# Nanobody design against an Asticcacaulis endonuclease domain

The target is an endonuclease domain-containing protein from Asticcacaulis machinosus, possibly a single domain of it. The site combines an exposed stretch of strand with neighbouring helices, and mixes charged and hydrophobic side chains.

Target sequence: MTNDMRCAAKALRADMSLPEMLVWTRLKQRIIGRPVFRRQYPIGPYVADFYCSRARLVIEIDGMAHDIGDRPERDIIRDKWLRDKGLEVYRIQATDVLANPVEVVEGIIVVTLNRLKLFTP

Starting nanobody: DVQLVESGGGLVQPGGSLRLSCAASESTFGNYYMAWYRQGPGEQRELVAVISSSGETIYADSVKGRFTISRDNAKNMVYLLMSNLRPEDTAVYYCNRPGGRPWGQGTQVTVSS

This is the structural model for those sequences.
């Protein structure tokens, strides 16, 4: 990937929703003993909002309530596909992030660390 | 806004058991992790148990082996079976998505001889 293409990709990825940004700024910190997350990670036909490979955990931030439609059915199909590949989906409402991003991220960390125990002898 | 109604609390003797219930109003409830929290007198609300959308469970060390979280997605219900209760389990118990809002009114559990 050329430097120009890399810059364009960064600009597109930086165009995150506010809930995604609030979570990412807290998850991207590299702290010893803490899980490492990727953002906008491609998995098969889907792109995960956040992903921890060691915990086999996909984190999805749902949009605002006014985006209601057939989204629940698409989420069921997506989540089943991911679970069939051995991944677990931790789904979070955007409104929860906006109300209390610190507590939401603490929940993500707790869930992720407990899943790491399942895969670490 | 999601409405959460906790019930099943009460006064119980040490060593006793209670089953808490949480009714959620949202039809997509089964897609989310759900959790029980508790808040004792003068204390901060603390996480007690978590259940994933697929049924995986996580417990605080203080309740592991005594409490069981479960869910019935068809009924939009989450439960907390509490066994071998101790005075330090006395608290108002709340259910929610981890980090979620708003909170319900909770259900009081009092363990006293």
């Amino acid at each position: 990937m050329t430097n120009d293409m890399r810059c364009a990709a960064k600009a597109l990825r930086a165009d995150m929703s506010l809930p995604e940004m609030l979570v990412w700024t807290r998850l991207k910190q590299r702290i010893i003993g803490r899980p490492v997350f990727r953002r906008q990670y491609p998995i098969g036909p889907y792109v995960a909002d956040f992903y921890c490979s060691r915990a086999r955990l996909v984190i999805e931030i749902d949009g605002m309530a006014h985006d209601i439609g057939d989204r629940p059915e698409r989420d069921i199909i997506r989540d089943k596909w991911l679970r069939d590949k051995g991944l677990e989906v931790y789904r979070i409402q955007a409104t929860d992030v906006l109300a209390n991003p610190v507590e939401v991220v603490e929940g993500i960390i707790v869930v992720t660390l407990n899943r790491l125990k399942l895969f670490t002898p | 806004d999601v409405q959460l109604v906790e019930s099943g609390g009460g006064l119980v003797q040490p060593g006793g058991s209670l089953r808490l219930s949480c009714a959620a109003s949202e039809s997509t409830f089964g897609n989310y992790y759900m959790a029980w929290y508790r808040q004792g007198p003068g204390e901060q609300r603390e996480l007690v148990a978590v259940i994933s959308s697929s049924g995986e469970t996580i417990y605080a060390d203080s309740v592991k082996g005594r409490f069981t979280i479960s869910r019935d997605n068809a009924k939009n219900m989450v439960y907390l079976l509490m066994s071998n209760l101790r005075p330090e389990d006395t608290a108002v118990y709340y259910c929610n998505r981890p980090g979620g809002r708003p909170w319900g009114q909770g259900t009081q559990v009092t363990v006293s001889s």

Numbering runs sequentially along each chain and follows no antibody scheme. All structures and outcomes here come from computational predictions assessed at the interface, not from measurements. Each round alters the parent sequence, meaning the best design so far.

## The strand face and the C-terminal helix

Round 1. With Tyr32Arg/Ser52Gly/Pro98Ala, the binder is predicted to grip the target far more loosely than the parent sequence does. No reliable pose emerges. In the parent, CDR1's Tyr32 hydrogen-bonds to target Asp62 and Gln93, CDR2's Ser52 hydrogen-bonds to target Glu88, and CDR3's Pro98 rests on target Tyr90. All three loops are disturbed together, so no single change can be blamed.

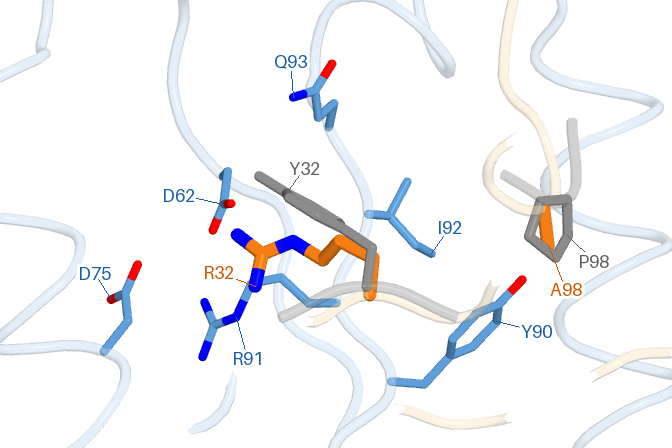
Tyr32Arg and Pro98Ala overlaid on the parent's pose near target Asp62, Tyr90 and Gln93, with old side chains gray, new ones orange and target residues blue. Each close-up shows one of several predicted models, with close polar atoms joined by dashes; the text follows the consensus of the predictions, so the two can differ.

Round 2. For Ile58Tyr, the prediction in a word is better. In CDR2, isoleucine lies against target Val111 and Asn114, whereas tyrosine reaches along that helix to Asn114, Arg115 and Leu118. The broad ring probably covers these long side chains more fully. Binder Tyr33 loses its hydrogen bond to target Glu88, while the binder's Pro98 backbone gains one to target Tyr90. Tyr58 is carried forward.

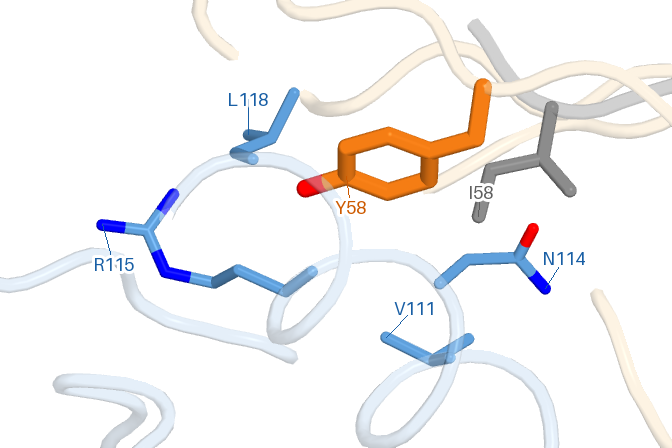
Ile58Tyr beside target Val111, Asn114, Arg115 and Leu118.

Round 3. The Tyr32Asp/Tyr58Pro/Pro98Gly mutant has greatly diminished predicted binding. The model cannot place it with confidence. The binder gives up the ring that meets target Arg91 and Gln93 and the ring that lies on the helix. Proline may also distort the strand at position 58, and glycine may loosen CDR3.

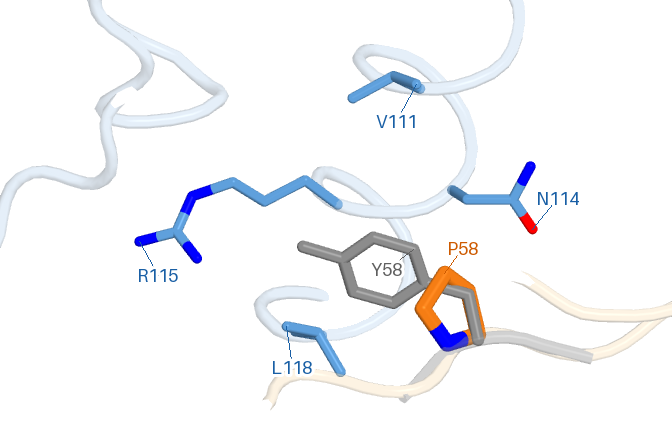
Tyr58Pro overlaid on the parent's pose, with target Val111, Asn114, Arg115 and Leu118.

Round 4. Once Tyr33Asn/Ser53Gln/Pro98Tyr is made, the expected grip is much looser than the parent's. The binding geometry becomes uncertain. In the parent, binder Tyr33 sits against target Tyr90 and Val111, Ser53 only grazes target Arg83 and Val89, and the Pro98 backbone bonds to Tyr90. The larger residues at 53 and 98 might crowd the interface, but this round cannot separate the three changes.

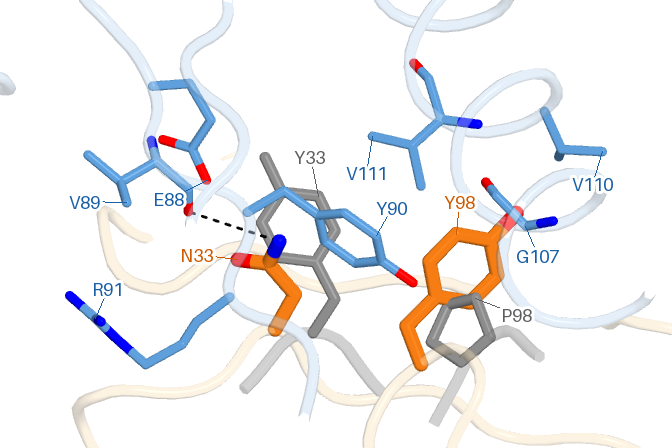
Pro98Tyr and Tyr33Asn near target Glu88, Tyr90, Arg91 and Val111.

## CDR1 and CDR2 around the target's Glu88

Round 5. The computed verdict on Ser54Phe is worse. The CDR2 serine hydrogen-bonds to target Glu88, while phenylalanine has no hydroxyl and leans on target Arg83 instead. Binder Tyr33 regains its Glu88 bond, but Tyr58 trades target Leu118 for Val111, and the Pro98 backbone bond is lost. A bulky hydrophobic ring seems poorly suited to this charged edge.

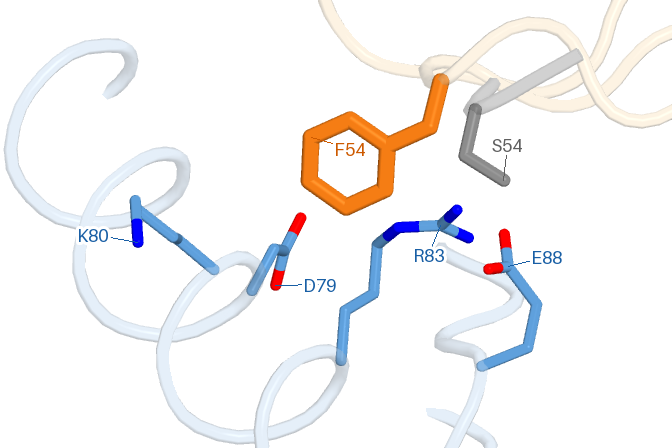
Ser54Phe among target Asp79, Lys80, Arg83 and Glu88.

Round 6. Tyr32Asp/Glu56Asn/Tyr58Pro sharply diminishes modelled binding. There is no dependable pose to inspect. Neutralising binder Glu56 removes a like charge near target Glu88, but also gives up a salt bridge to target Arg115. Any relief fails to rescue a design that again lacks the tyrosines at 32 and 58.

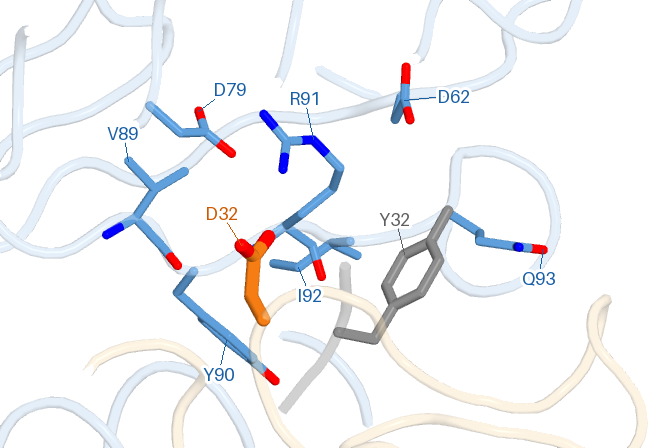
Tyr32Asp overlaid on the parent's pose, near target Asp62, Arg91 and Gln93.

Round 7. With Glu26Ser/Tyr33Asp/Gly99Asp, the binder is predicted to hold the target far more weakly than the parent sequence does. Its placement is unresolved. The parent's Glu26 only brushes target Gln93, so the new aspartates are likelier culprits. Asp33 replaces a ring with negative charge near target Glu88, and Asp99 adds more near target Asp96 and Glu103.

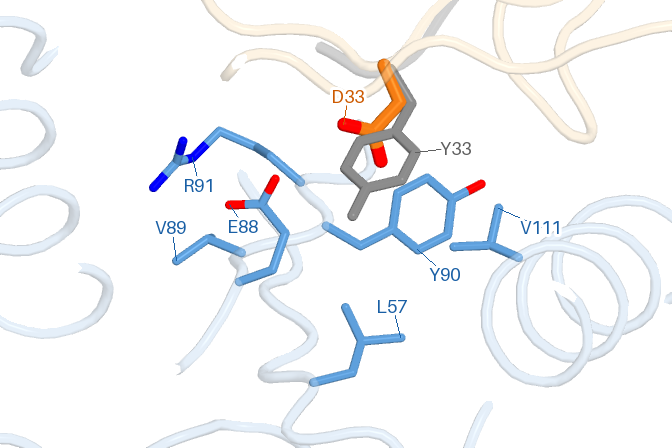
Tyr33Asp overlaid on the parent's pose, near target Glu88, Tyr90 and Val111.

Round 8. Asn31Leu/Tyr33Asn/Ser54Gly comes out better in the prediction. Binder Asn33 keeps the contact with target Tyr90, lets go of Val111, and hydrogen-bonds to the backbone of Arg91. A short amide is well suited to pairing with an exposed strand edge. Leu31 makes no lasting contact, and Gly54 gives up serine's Glu88 bond and merely skims target Arg83.

The pose shifts as well. Binder Val50 meets target Tyr90, and Tyr58 now hydrogen-bonds to target Glu88. Binder Glu56 lies against Glu88, losing both its earlier charge conflict and its salt bridge to target Arg115. The three changes share the credit here, and all join Tyr58 in the parent sequence.

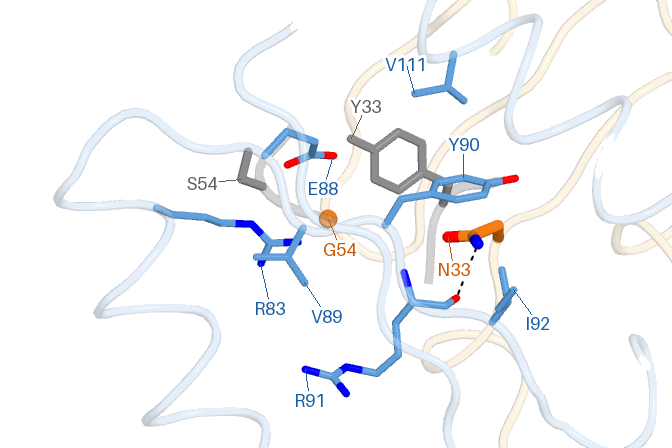
Tyr33Asn and Ser54Gly with target Arg83, Glu88, Tyr90 and Arg91.

## CDR3 and the contacts along the helices

Round 9. The Gly99Arg mutant has severely diminished predicted binding. No trustworthy pose is found. In the parent, this CDR3 glycine hydrogen-bonds through its backbone to target Asn100. Nearby target Asp96 and Glu103 might seem to invite arginine, but the loop may need glycine's small size or unusual backbone angles.

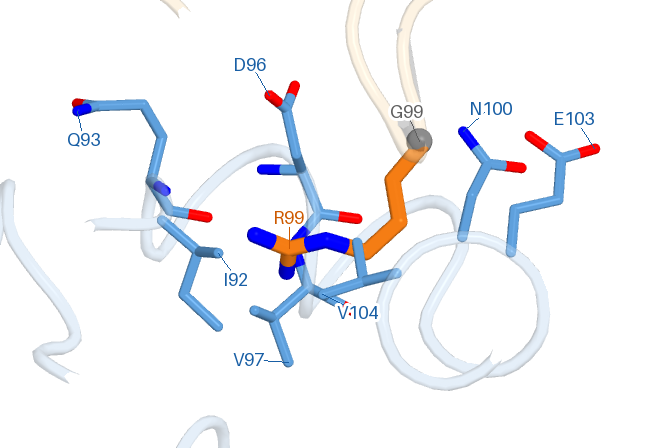
Gly99Arg overlaid on the parent's pose, near target Asp96, Asn100, Glu103 and Val104.

Round 10. Once Gly30Ser/Asn33Tyr/Tyr58Ser is made, the modelled grip is looser than the parent's. Binder position 30 has no steady contact either way. Tyr33 recovers target Val111 but forfeits the Arg91 backbone bond. Ser58 hydrogen-bonds to target Asn114, yet lacks tyrosine's reach to Glu88, Val111 and Arg115. The pose moves, and added CDR1 contacts apparently fail to offset those lost by binder Leu47, Val50 and Glu56.

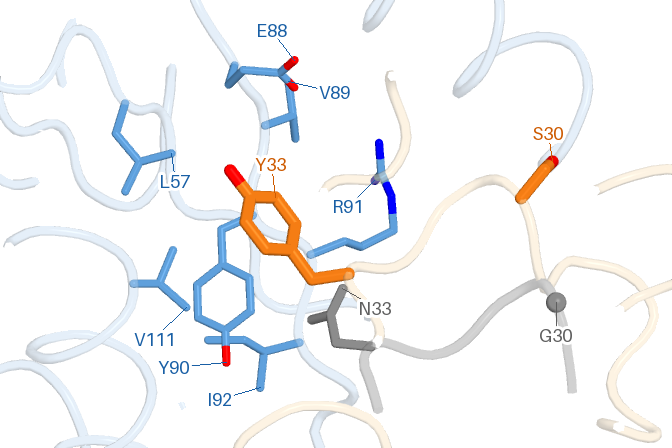
Asn33Tyr and Gly30Ser, with target Glu88, Tyr90, Arg91 and Val111.

Round 11. The predicted result of Tyr58Pro/Pro98Val/Gly99Leu is far worse. The complex has no well-defined arrangement. Binder Pro98 touches the target only lightly in the parent, but replacing it together with Gly99 probably reshapes CDR3 near target Asn100. Proline at 58 also removes the ring spanning target Glu88 and the helix, so the cause is ambiguous.

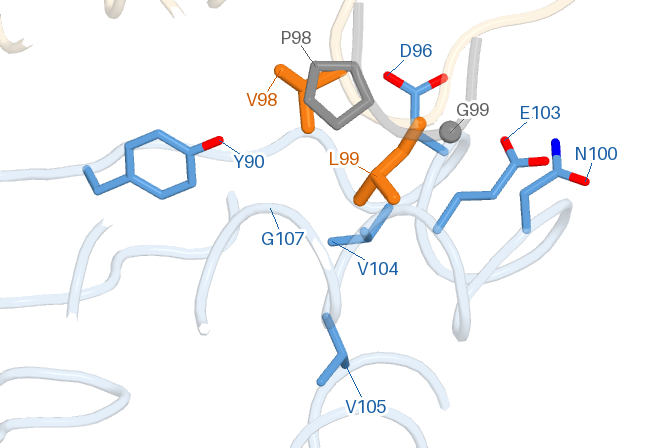
Gly99Leu and Pro98Val overlaid on the parent's pose, near target Tyr90, Asp96, Asn100 and Val104.

Round 12. Tyr58Met greatly diminishes computed binding. This single change leaves the pose in doubt. Methionine is long and hydrophobic, but it has neither a hydroxyl for target Glu88 nor a flat face to lay against Val111, Asn114 and Arg115. The current pose may rely on both features.

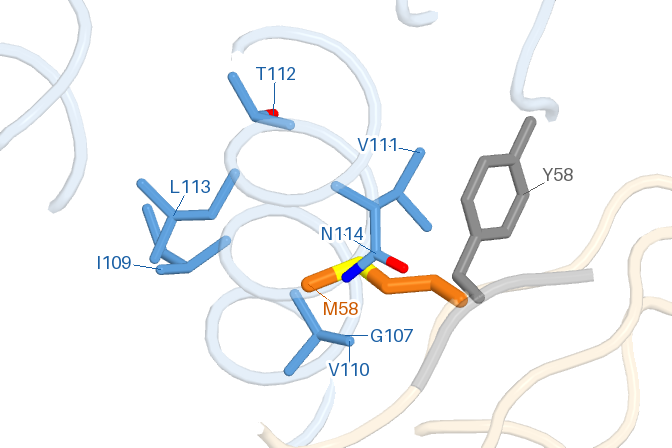
Tyr58Met overlaid on the parent's pose, near target Val110, Val111 and Asn114.

Round 13. With Asn33Tyr/Glu56Asn/Gly99Arg, the binder is expected to grip far more loosely than the parent sequence. It finds no convincing position on the target. The changes remove the binder amide that bonds to target Arg91 and alter the residue lying against target Glu88. Gly99Arg alone already causes such a drop, so little can be learned about the other two.

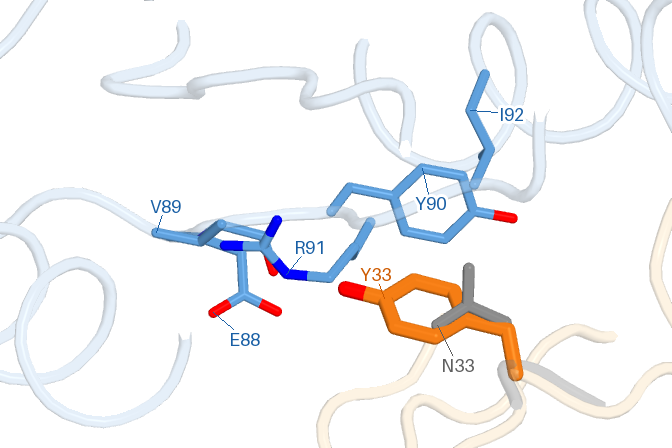
Asn33Tyr overlaid on the parent's pose, beside target Glu88, Tyr90 and Arg91.

Round 14. For Arg101Asn, the prediction in a word is neutral. The CDR3 arginine hydrogen-bonds to target Asn100 and forms a salt bridge with Glu103, whereas asparagine makes only glancing contact with Ala99 and Asn100. The lost contacts do not explain the unchanged outcome, though exposed salt bridges often contribute little. The parent keeps Arg101.

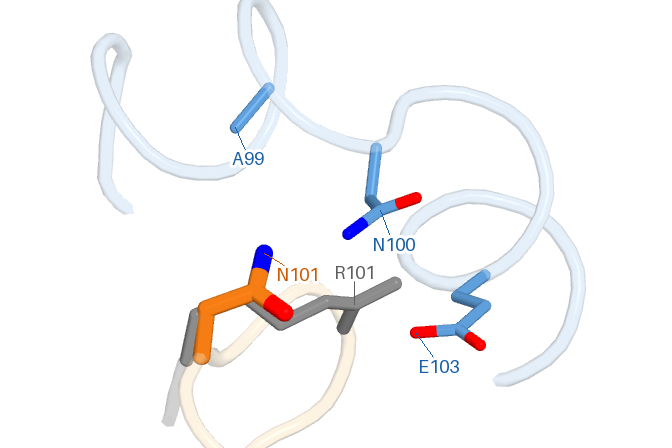
Arg101Asn beside target Ala99, Asn100 and Glu103.

## The binder's positions facing strand, helix and loop

Round 15. The Tyr58Leu mutant shows a steep fall in predicted binding. Its docking is uncertain. Like methionine, leucine cannot hydrogen-bond to target Glu88 or match the ring's coverage of the helix. The starting design does dock with isoleucine here, so the dependence on tyrosine may have grown with the shifted pose.

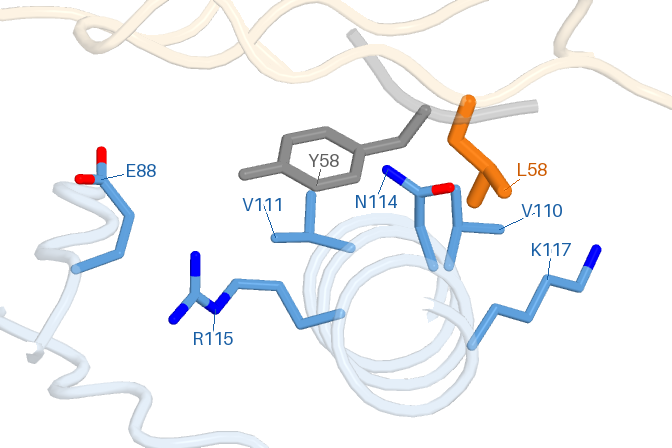
Tyr58Leu near target Glu88, Val111, Asn114 and Arg115.

Round 16. Once Asn33Tyr is made alone, the binder is predicted to grip more loosely than the parent sequence does. The ring contacts target Tyr90 and Val111, but the bond to the Arg91 backbone goes. As the pose shifts, binder Thr28, Leu31 and Tyr32 gain contacts, while Val50 leaves target Tyr90 and both Glu56 and Tyr58 leave target Glu88. This reversal isolates a benefit of Asn33 in this background, probably from its backbone bond and the seating it allows CDR2.

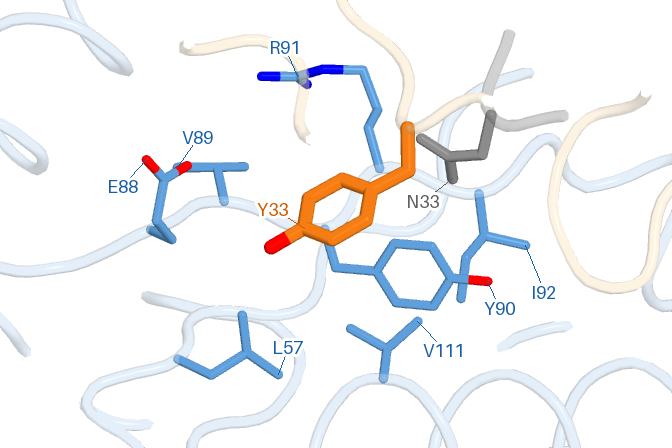
Asn33Tyr with target Glu88, Tyr90, Arg91 and Val111.

Round 17. The computed verdict on Gly99Lys is far worse. Again the model settles on no credible pose. As with arginine, a long positive side chain replaces the binder glycine whose backbone bonds to target Asn100. Crowding or strain in the loop is a plausible cause.

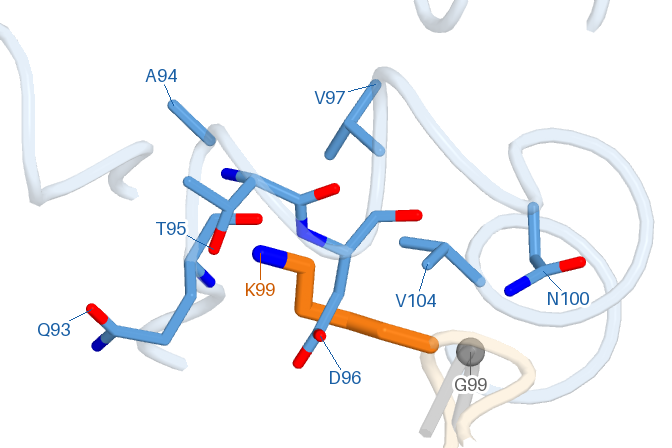
Gly99Lys overlaid on the parent's pose, near target Gln93, Asp96, Asn100 and Val104.

## The overall interface

The best design is the one from round 8, carrying Asn31Leu/Tyr33Asn/Ser54Gly/Ile58Tyr. Its interface is modelled with confidence, and its predicted binding is far better than the starting nanobody's.

Final sequence: DVQLVESGGGLVQPGGSLRLSCAASESTFGLYNMAWYRQGPGEQRELVAVISSGGETYYADSVKGRFTISRDNAKNMVYLLMSNLRPEDTAVYYCNRPGGRPWGQGTQVTVSS

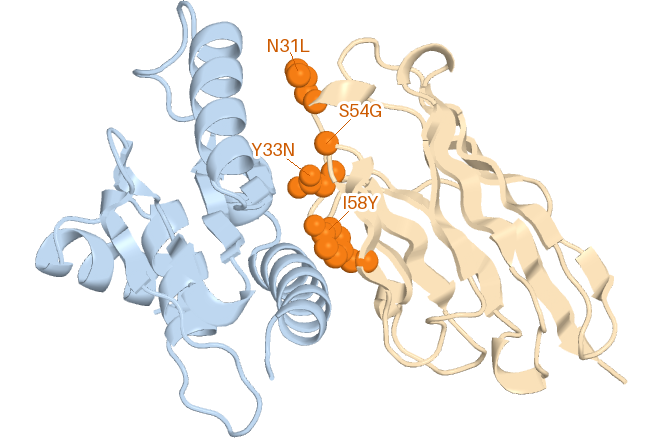
The final complex, with the target pale blue, the binder pale orange and side chains that differ from the start shown as orange spheres.

## What the target wants from a binder

The predictions favor a short, neutral amide at binder position 33, resting on target Tyr90 and bonding to the Arg91 backbone. At 58 they favor tyrosine, with its ring on the target's Val111, Asn114 and Arg115 and its hydroxyl on Glu88. At 99 they favor glycine, whose backbone meets target Asn100.

Supporting contacts, none tested alone, pair binder Tyr32 with target Gln93, Val50 with Tyr90, Ser52 with Glu88, and Arg97 with Asp96. From the framework, Leu47 meets target Glu106 and Val110, and Asp61 forms a salt bridge with target Lys117. The binder's Arg101 appears dispensable despite its salt bridge.

The predictions argue against methionine or leucine at binder position 58, long basic residues at 99, a return to tyrosine at 33, and phenylalanine at 54. Proline at 58, aspartate at 32 or 33, and replacements of Pro98 fare badly only as parts of combined changes, so their individual costs remain unknown.